# A minibinder against a Nitrospirota DUF433 domain-containing protein

Target sequence: MKSDWRNFIAVDSAYHPAKASIRNKDIPVETVLEELARSGSIRGVRSRFPQLNTAEIRACLAYAAELVKENILPLSAYIDSRFMRYMVS

Starting binder: MSEKEIKAIYYELWFLKNEIQSLLIEIVRRDLVSERFRRLLREFKETIEEIFDFFDDIEDGKIDEKEIKRRHRIAVRKLKRIARELRRIIEEA

A model of the two together, with the target as the first chain:
Amino acid sequence: MKSDWRNFIAVDSAYHPAKASIRNKDIPVETVLEELARSGSIRGVRSRFPQLNTAEIRACLAYAAELVKENILPLSAYIDSRFMRYMVS
Amino acid sequence: MSEKEIKAIYYELWFLKNEIQSLLIEIVRRDLVSERFRRLLREFKETIEEIFDFFDDIEDGKIDEKEIKRRHRIAVRKLKRIARELRRIIEEA
Repeated sequence: MKSDWRNFIAVDSAYHPAKASIRNKDIPVETVLEELARSGSIRGVRSRFPQLNTAEIRACLAYAAELVKENILPLSAYIDSRFMRYMVS
Repeated sequence: MSEKEIKAIYYELWFLKNEIQSLLIEIVRRDLVSERFRRLLREFKETIEEIFDFFDDIEDGKIDEKEIKRRHRIAVRKLKRIARELRRIIEEA
């Protein structure tokens, strides 16, 4: 079942890499997630970005969770680590 | 075959796999995951393990210069094909 984050997150392919942001507000998903990590709460995010509602902030989390499910970052880390054994020795 | 020539092979394959890693992330970020993507991801994983086996065989002294050049050419061809097909997923979206 598709996540409802797609109603709140826009992906703009004009950027390199593609930019994911809050739809119609041009606030990057990364920026929202970094603030959530710093402040520890949705309230903290909304204090810094009063234009964002809770649903939009939750959509950033759902988008990130979908990225993590594909396991690309752990795979990339493993591959990079193995290559480095040969390249730096 | 010289250590510098072997390192050049390692660096070339490193840069090619970097391109693929970037394309994989991009497809997921754009919500373009499909059966075609999952097949290419599987092919990439298989090719990477072949490359590590290749590197181990070089370091263990198990293969000569002619075989090193042959397997290098195959690895490059496979990675370039995977990258090209991944780019097409983005382009066709």

All structures and outcomes here are computed, so each change in binding is a prediction and not a measurement.

## The binder's loop and flanking helices

The first design makes the binder mutation p.Asp31Asn, and predicted binding is essentially unchanged. This loop residue still rests against target Trp5 and Arg6, but its salt bridge to Arg6 becomes a hydrogen bond. Relief of the repulsion from target Glu66 may offset the lost attraction. The starting binder remains the working design.

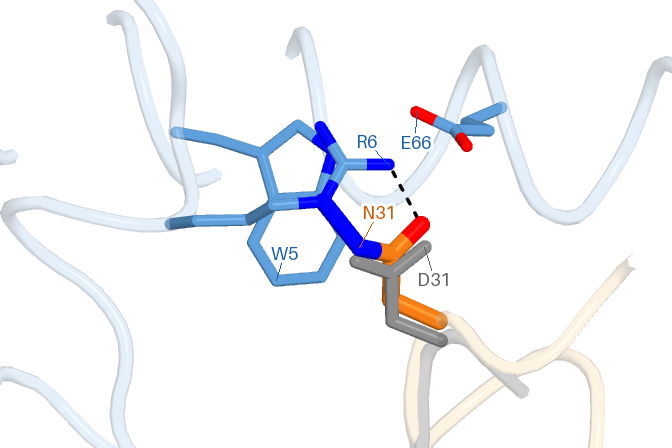
p.Asp31Asn is shown near target Trp5, Arg6 and Glu66, with the old side chain gray, the new one orange and target residues blue. The close-ups each come from a single predicted structure, whose polar contacts are dashed; only those that persist from model to model count as bonds in the text.

Combining p.Asp31Thr with p.Asp56Glu also ranks about level. Thr31 touches target Trp5 and Tyr63, shedding both the Arg6 salt bridge and the Glu66 repulsion, while Glu56 loses the hydrogen bond to target Tyr86. These polar contacts seem dispensable here, although the effects could cancel. Neither mutation is kept.

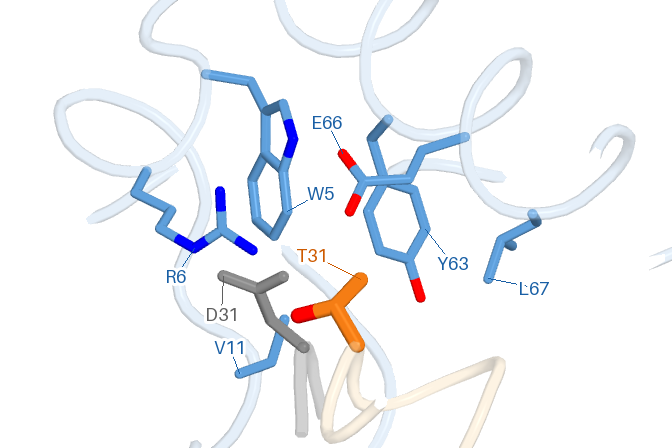
p.Asp31Thr is shown with target Trp5, Arg6, Tyr63 and Glu66.

With p.Phe37Leu and p.Asp56Gln, predicted binding is reduced, and the pair is dropped. In the second helix, Phe37 only grazes target Glu70 and Ile72, and Leu37 makes no lasting contact. Gln56 preserves the hydrogen bond to target Tyr86. These small differences do not explain the loss.

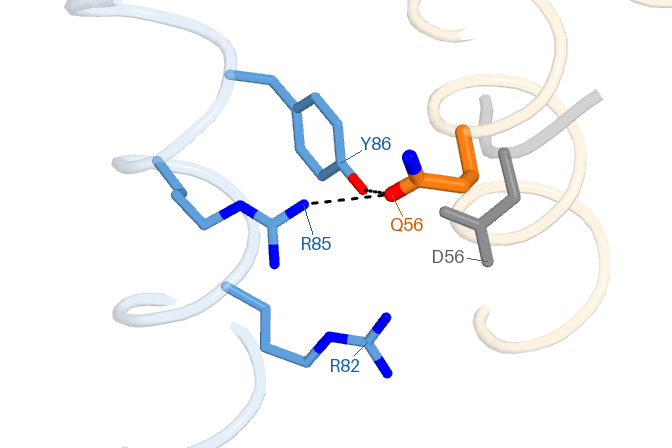
p.Asp56Gln is shown with target Arg82, Arg85 and Tyr86.

The design carrying p.Val33Ile and p.Lys45Asn ranks lower and is set aside. The two positions keep their target partners, Glu70 and Leu75 respectively, but binder Leu24 and Ile25 both come away from target Ile72. That loss of hydrophobic packing may be the cost, though it cannot be assigned to either mutation.

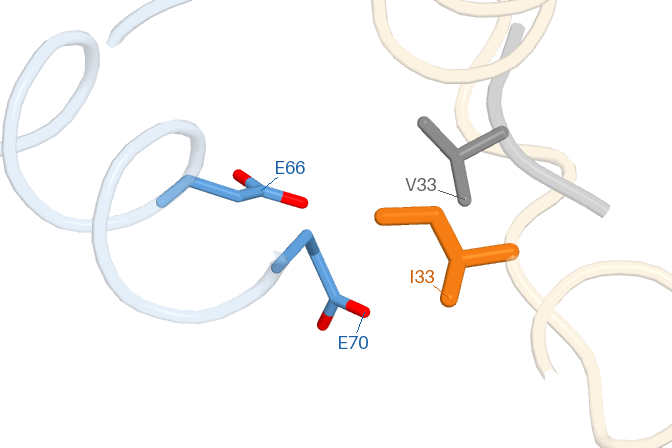
p.Val33Ile is shown beside target Glu66 and Glu70.

Together, p.Gln21His and p.Arg30Met give a predicted loss. His21 hydrogen-bonds to target Ser76 in place of Asp80. Met30 meets target Val11 in place of Ala18, which also loses its packing with binder Glu26. Either exchange could be unfavorable, and the working design stays as it is.

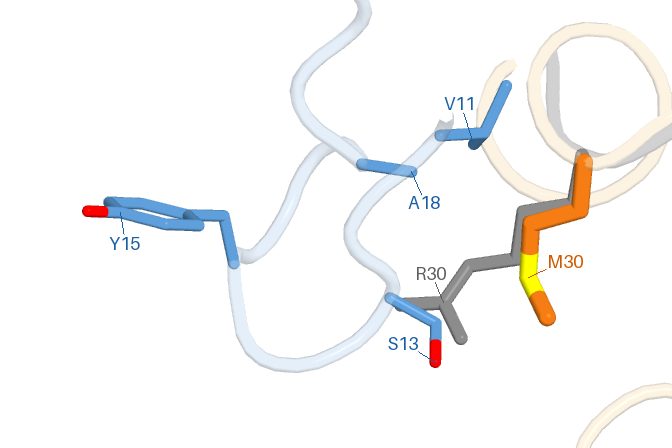
p.Arg30Met is shown with target Val11, Ser13, Tyr15 and Ala18.

## Along the binder's first helix

Predicted binding is unchanged by p.Lys7Ser, which is not retained. Lys7 hydrogen-bonds to the target backbone at Tyr86 and Ser89, whereas the short serine finds no stable partner. Bonds from a flexible lysine to the end of a chain may be worth little.

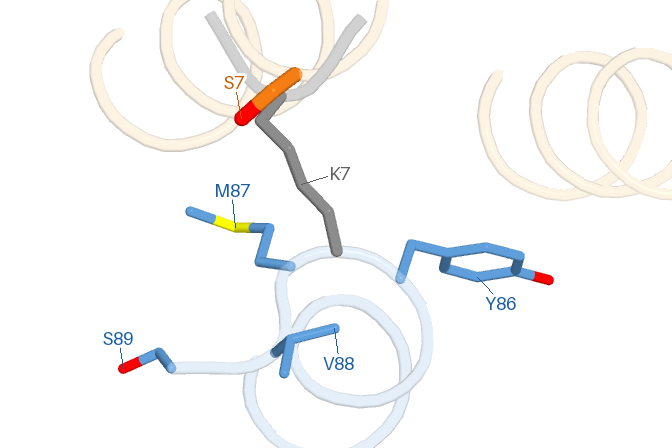
p.Lys7Ser is shown with target residues Tyr86 through Ser89.

The mutation p.Phe15Asn is neutral in the ranking. Neither side chain engages the target consistently, which probably explains why a large ring can give way to a small amide. Phe15 stays.

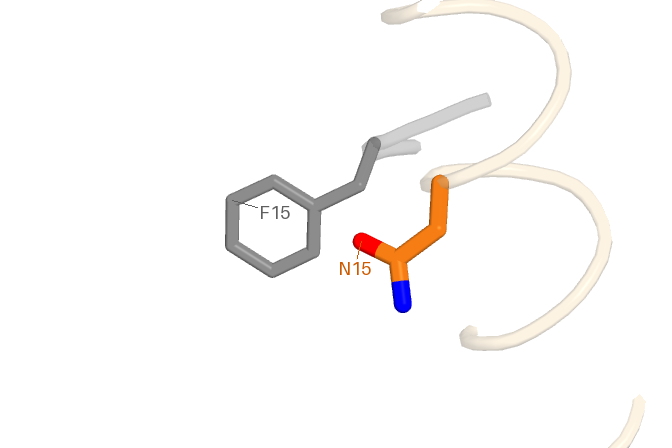
p.Phe15Asn is shown with no target residue near enough to draw.

With p.Tyr10Trp, predicted binding holds steady. Tyr10 lies against target Tyr86, while tryptophan also reaches Phe83, Met84 and Met87 and hydrogen-bonds to the Phe83 backbone. However, binder Lys7 loses its backbone bonds and binder Trp14 leaves target Met87. The larger ring seems only to redistribute contacts, and it is not adopted.

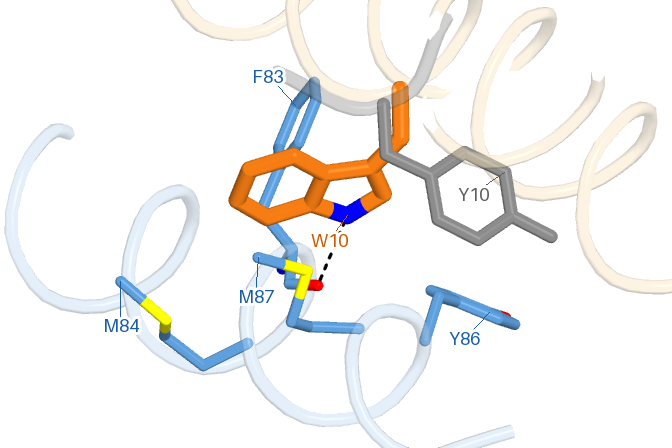
p.Tyr10Trp is shown among target Phe83, Met84, Tyr86 and Met87.

The mutation p.Lys17Phe gives a predicted gain and enters the working design. Lys17 lies across target Ile79 and Phe83 and forms a salt bridge with Asp80. Phenylalanine gives up the bridge but keeps both hydrophobic partners, which a nonpolar ring probably suits better. Neighboring contacts shift too: binder Asn18 meets target His16, and binder Gln21 moves its hydrogen bond from target Asp80 to Ser76.

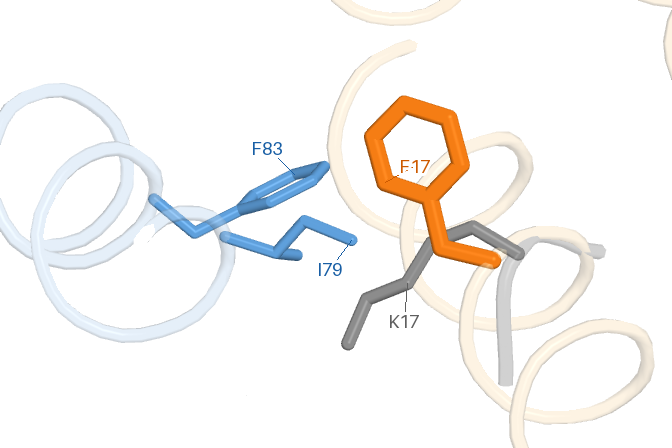
p.Lys17Phe is shown with target Ile79 and Phe83, the old binder overlaid on the new pose.

On this background, p.Arg30Glu ranks lower and is discarded. Both side chains merely brush target Arg6, so direct contacts offer no explanation. The charge reversal might be unfavorable beside the binder's own Glu26 and Asp31.

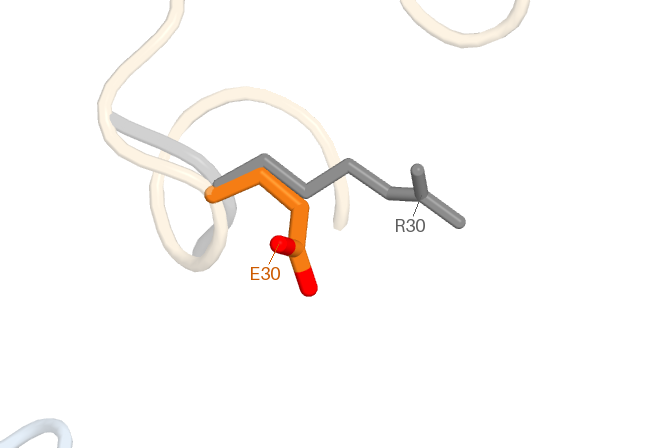
p.Arg30Glu is shown with no target residue close enough to include.

Pairing p.Asn18Phe with p.Asp56Ser brings a large predicted loss, and neither is kept. In the working design, Asn18 touches target His16, while Asp56 forms a salt bridge with target Arg82 and a hydrogen bond with Tyr86. The variant cannot be placed reliably on the target, so added bulk at 18 and lost polar bonds at 56 are only possible causes.

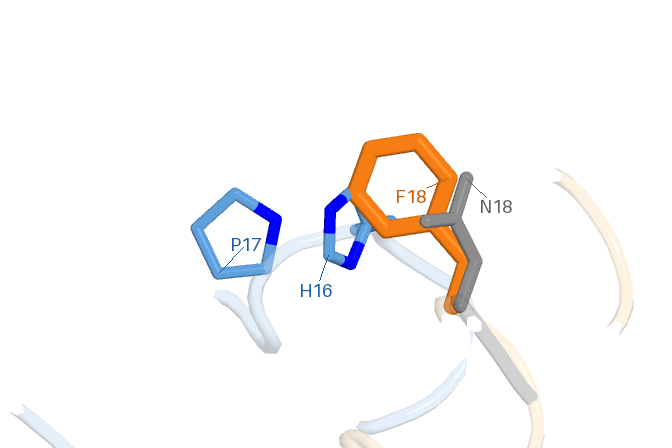
p.Asn18Phe is shown near target His16 and Pro17, the variant overlaid on the earlier design's pose.

Predicted binding is sharply reduced by p.Tyr10Val, so Tyr10 stays. Valine touches target Phe83 instead of Tyr86, and binder Lys7 and Glu59 also lose contacts with that tyrosine. Since tryptophan is tolerated in the starting binder, position 10 appears to need a ring large enough to reach target Tyr86.

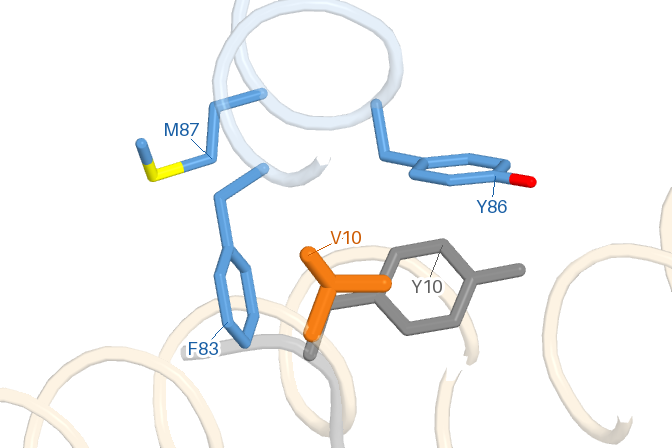
p.Tyr10Val is shown with target Phe83, Tyr86 and Met87.

## The target's N-terminal strand and C-terminal helix

The design with p.Trp14Tyr and p.Arg29Tyr ranks higher, and both mutations are carried forward. Tyr14 keeps the contact with target Phe83, adds Ile79 and hydrogen-bonds to Asp80. Tyr29 retains arginine's contacts with target Trp5, Arg6 and Val11, adds packing against Arg6 and Ile9, and hydrogen-bonds to Arg23 and the Ile9 backbone. A ring with a polar tip plausibly suits both mixed surfaces, but the two contributions cannot be separated.

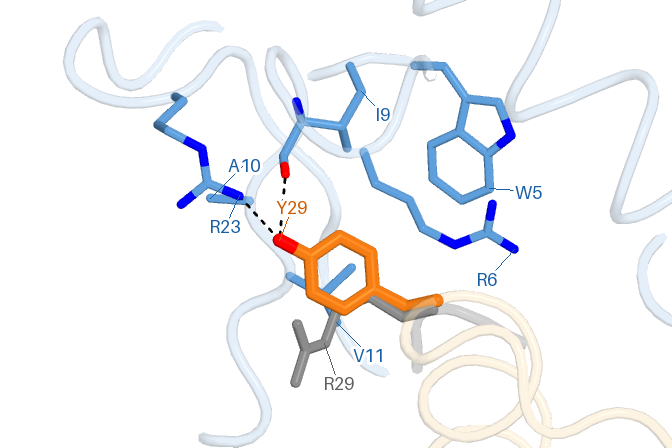
p.Arg29Tyr is shown with target Trp5, Arg6, Ile9, Val11 and Arg23.

Introducing p.Tyr10Phe and p.Phe52Trp causes a large predicted loss, and the pair is rejected. Phe10 keeps the tyrosine's current partners, target Phe83 and Tyr86. Trp52 leaves those same rings, which Phe52 contacts, and lies against target Tyr78, Ile79 and Arg82. Disruption of this aromatic cluster is a plausible cause, although the missing hydroxyl at position 10 may also matter.

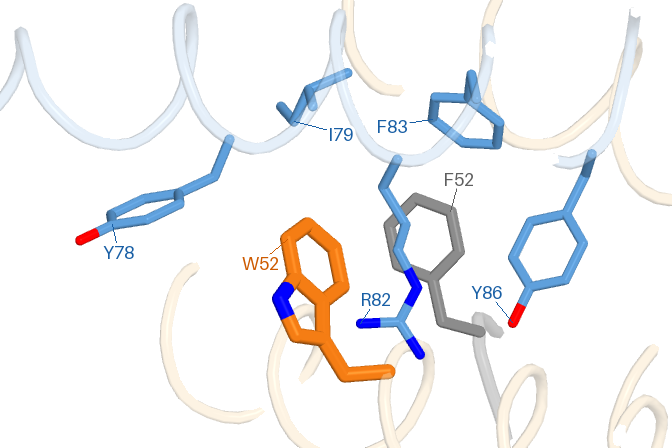
p.Phe52Trp is shown with target Tyr78, Ile79, Arg82, Phe83 and Tyr86.

## Around target Glu70

Predicted binding is improved by p.Phe37Tyr with p.Leu41Lys, and both join the working design. The original nonpolar residues only skim target Glu70 and its neighbors. Now Tyr37 hydrogen-bonds to that glutamate, while Lys41 forms a salt bridge with it and a hydrogen bond to its backbone. Giving the acid polar partners probably accounts for the gain, though neither mutation is tested alone.

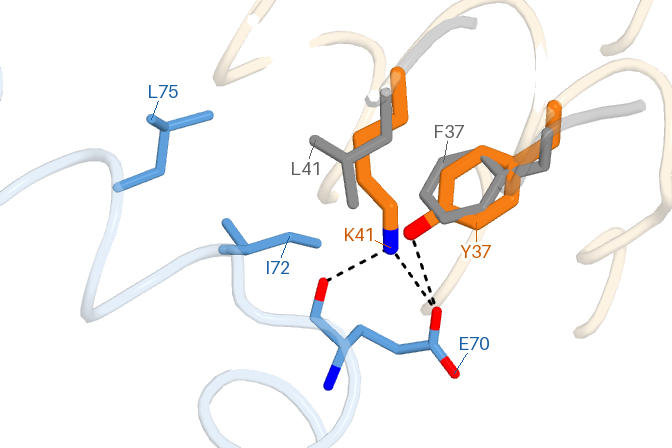
p.Phe37Tyr and p.Leu41Lys are shown with target Glu70, Ile72 and Leu75.

## Between target His16 and Phe83

On its own, p.Asn18Phe ranks far lower and is not kept. Asn18 sits against target His16 and Pro17, whereas phenylalanine spans His16 and Leu75. Binder Phe17 shifts off target Ile79, and the hydrogen bonds from binder Tyr14 to target Asp80 and from binder Gln21 to the target Ile72 backbone disappear. The bulky ring seems to displace the first helix.

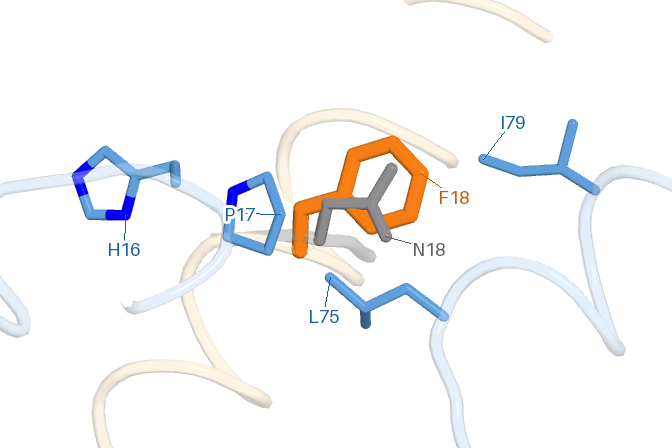
p.Asn18Phe is shown with target His16, Pro17, Leu75 and Ile79.

Combining p.Asn18Phe with p.Val33Leu greatly reduces predicted binding, leaving the working design in place. Leu33 touches target Glu70 just as valine does. Phe18 again reaches target Leu75, and the same hydrogen bonds are lost, which points to the ring as the main cause.

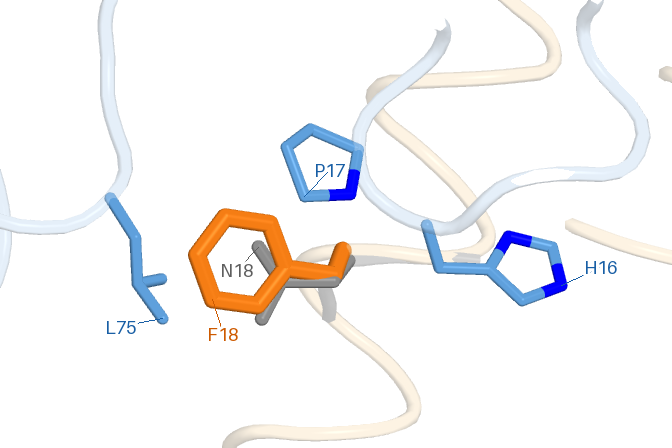
p.Asn18Phe is shown beside target His16, Pro17 and Leu75.

The pair p.Tyr14Asp and p.Phe55Tyr produces a large predicted loss and is dropped. Asp14 scarcely reaches target Ile79 and loses the Phe83 packing and Asp80 hydrogen bond; its negative charge may also be unwelcome near that acid. Position 55 trades target Phe83 and Tyr86 for Ile79. Both mutations withdraw contacts from the aromatic cluster, so either could be responsible.

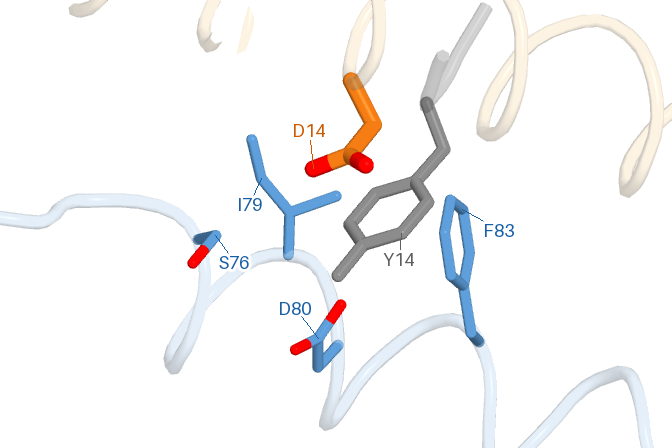
p.Tyr14Asp is shown with target Ser76, Ile79, Asp80 and Phe83.

## The whole interface

The best design carries p.Trp14Tyr, p.Lys17Phe, p.Arg29Tyr, p.Phe37Tyr and p.Leu41Lys. It ranks far higher than the starting binder, and its interface is predicted with confidence.

Final binder: MSEKEIKAIYYELYFLFNEIQSLLIEIVYRDLVSERYRRLKREFKETIEEIFDFFDDIEDGKIDEKEIKRRHRIAVRKLKRIARELRRIIEEA

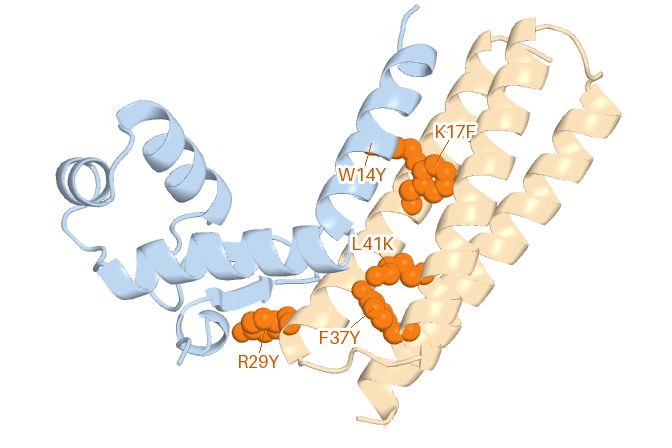
The final complex is shown with the target pale blue, the binder pale orange and side chains that differ from the start as orange spheres.

The predictions favor aromatic cover over target Ile79, Phe83 and Tyr86, supplied by binder Tyr10, Tyr14, Phe17, Phe52 and Phe55. Of the retained mutations, only p.Lys17Phe shows a predicted gain in isolation. Where packing surfaces adjoin polar groups, the predictions favor tyrosines at binder positions 14 and 29, tested as a pair, which face target Asp80 and the Ile9 strand respectively. At target Glu70 they favor a hydrogen-bond donor together with a positive charge, here binder Tyr37 and Lys41.

Binder positions 7, 15 and 31 tolerate the polar replacements tried in the starting design. The predictions argue against a bulky ring at 18, where a compact asparagine fits beside target His16, against a small branched residue at 10, and against an acid at 30. With less certainty, because the evidence comes from paired mutations, they also favor avoiding an acid at 14 and keeping phenylalanine, with nothing larger, at 52 and 55.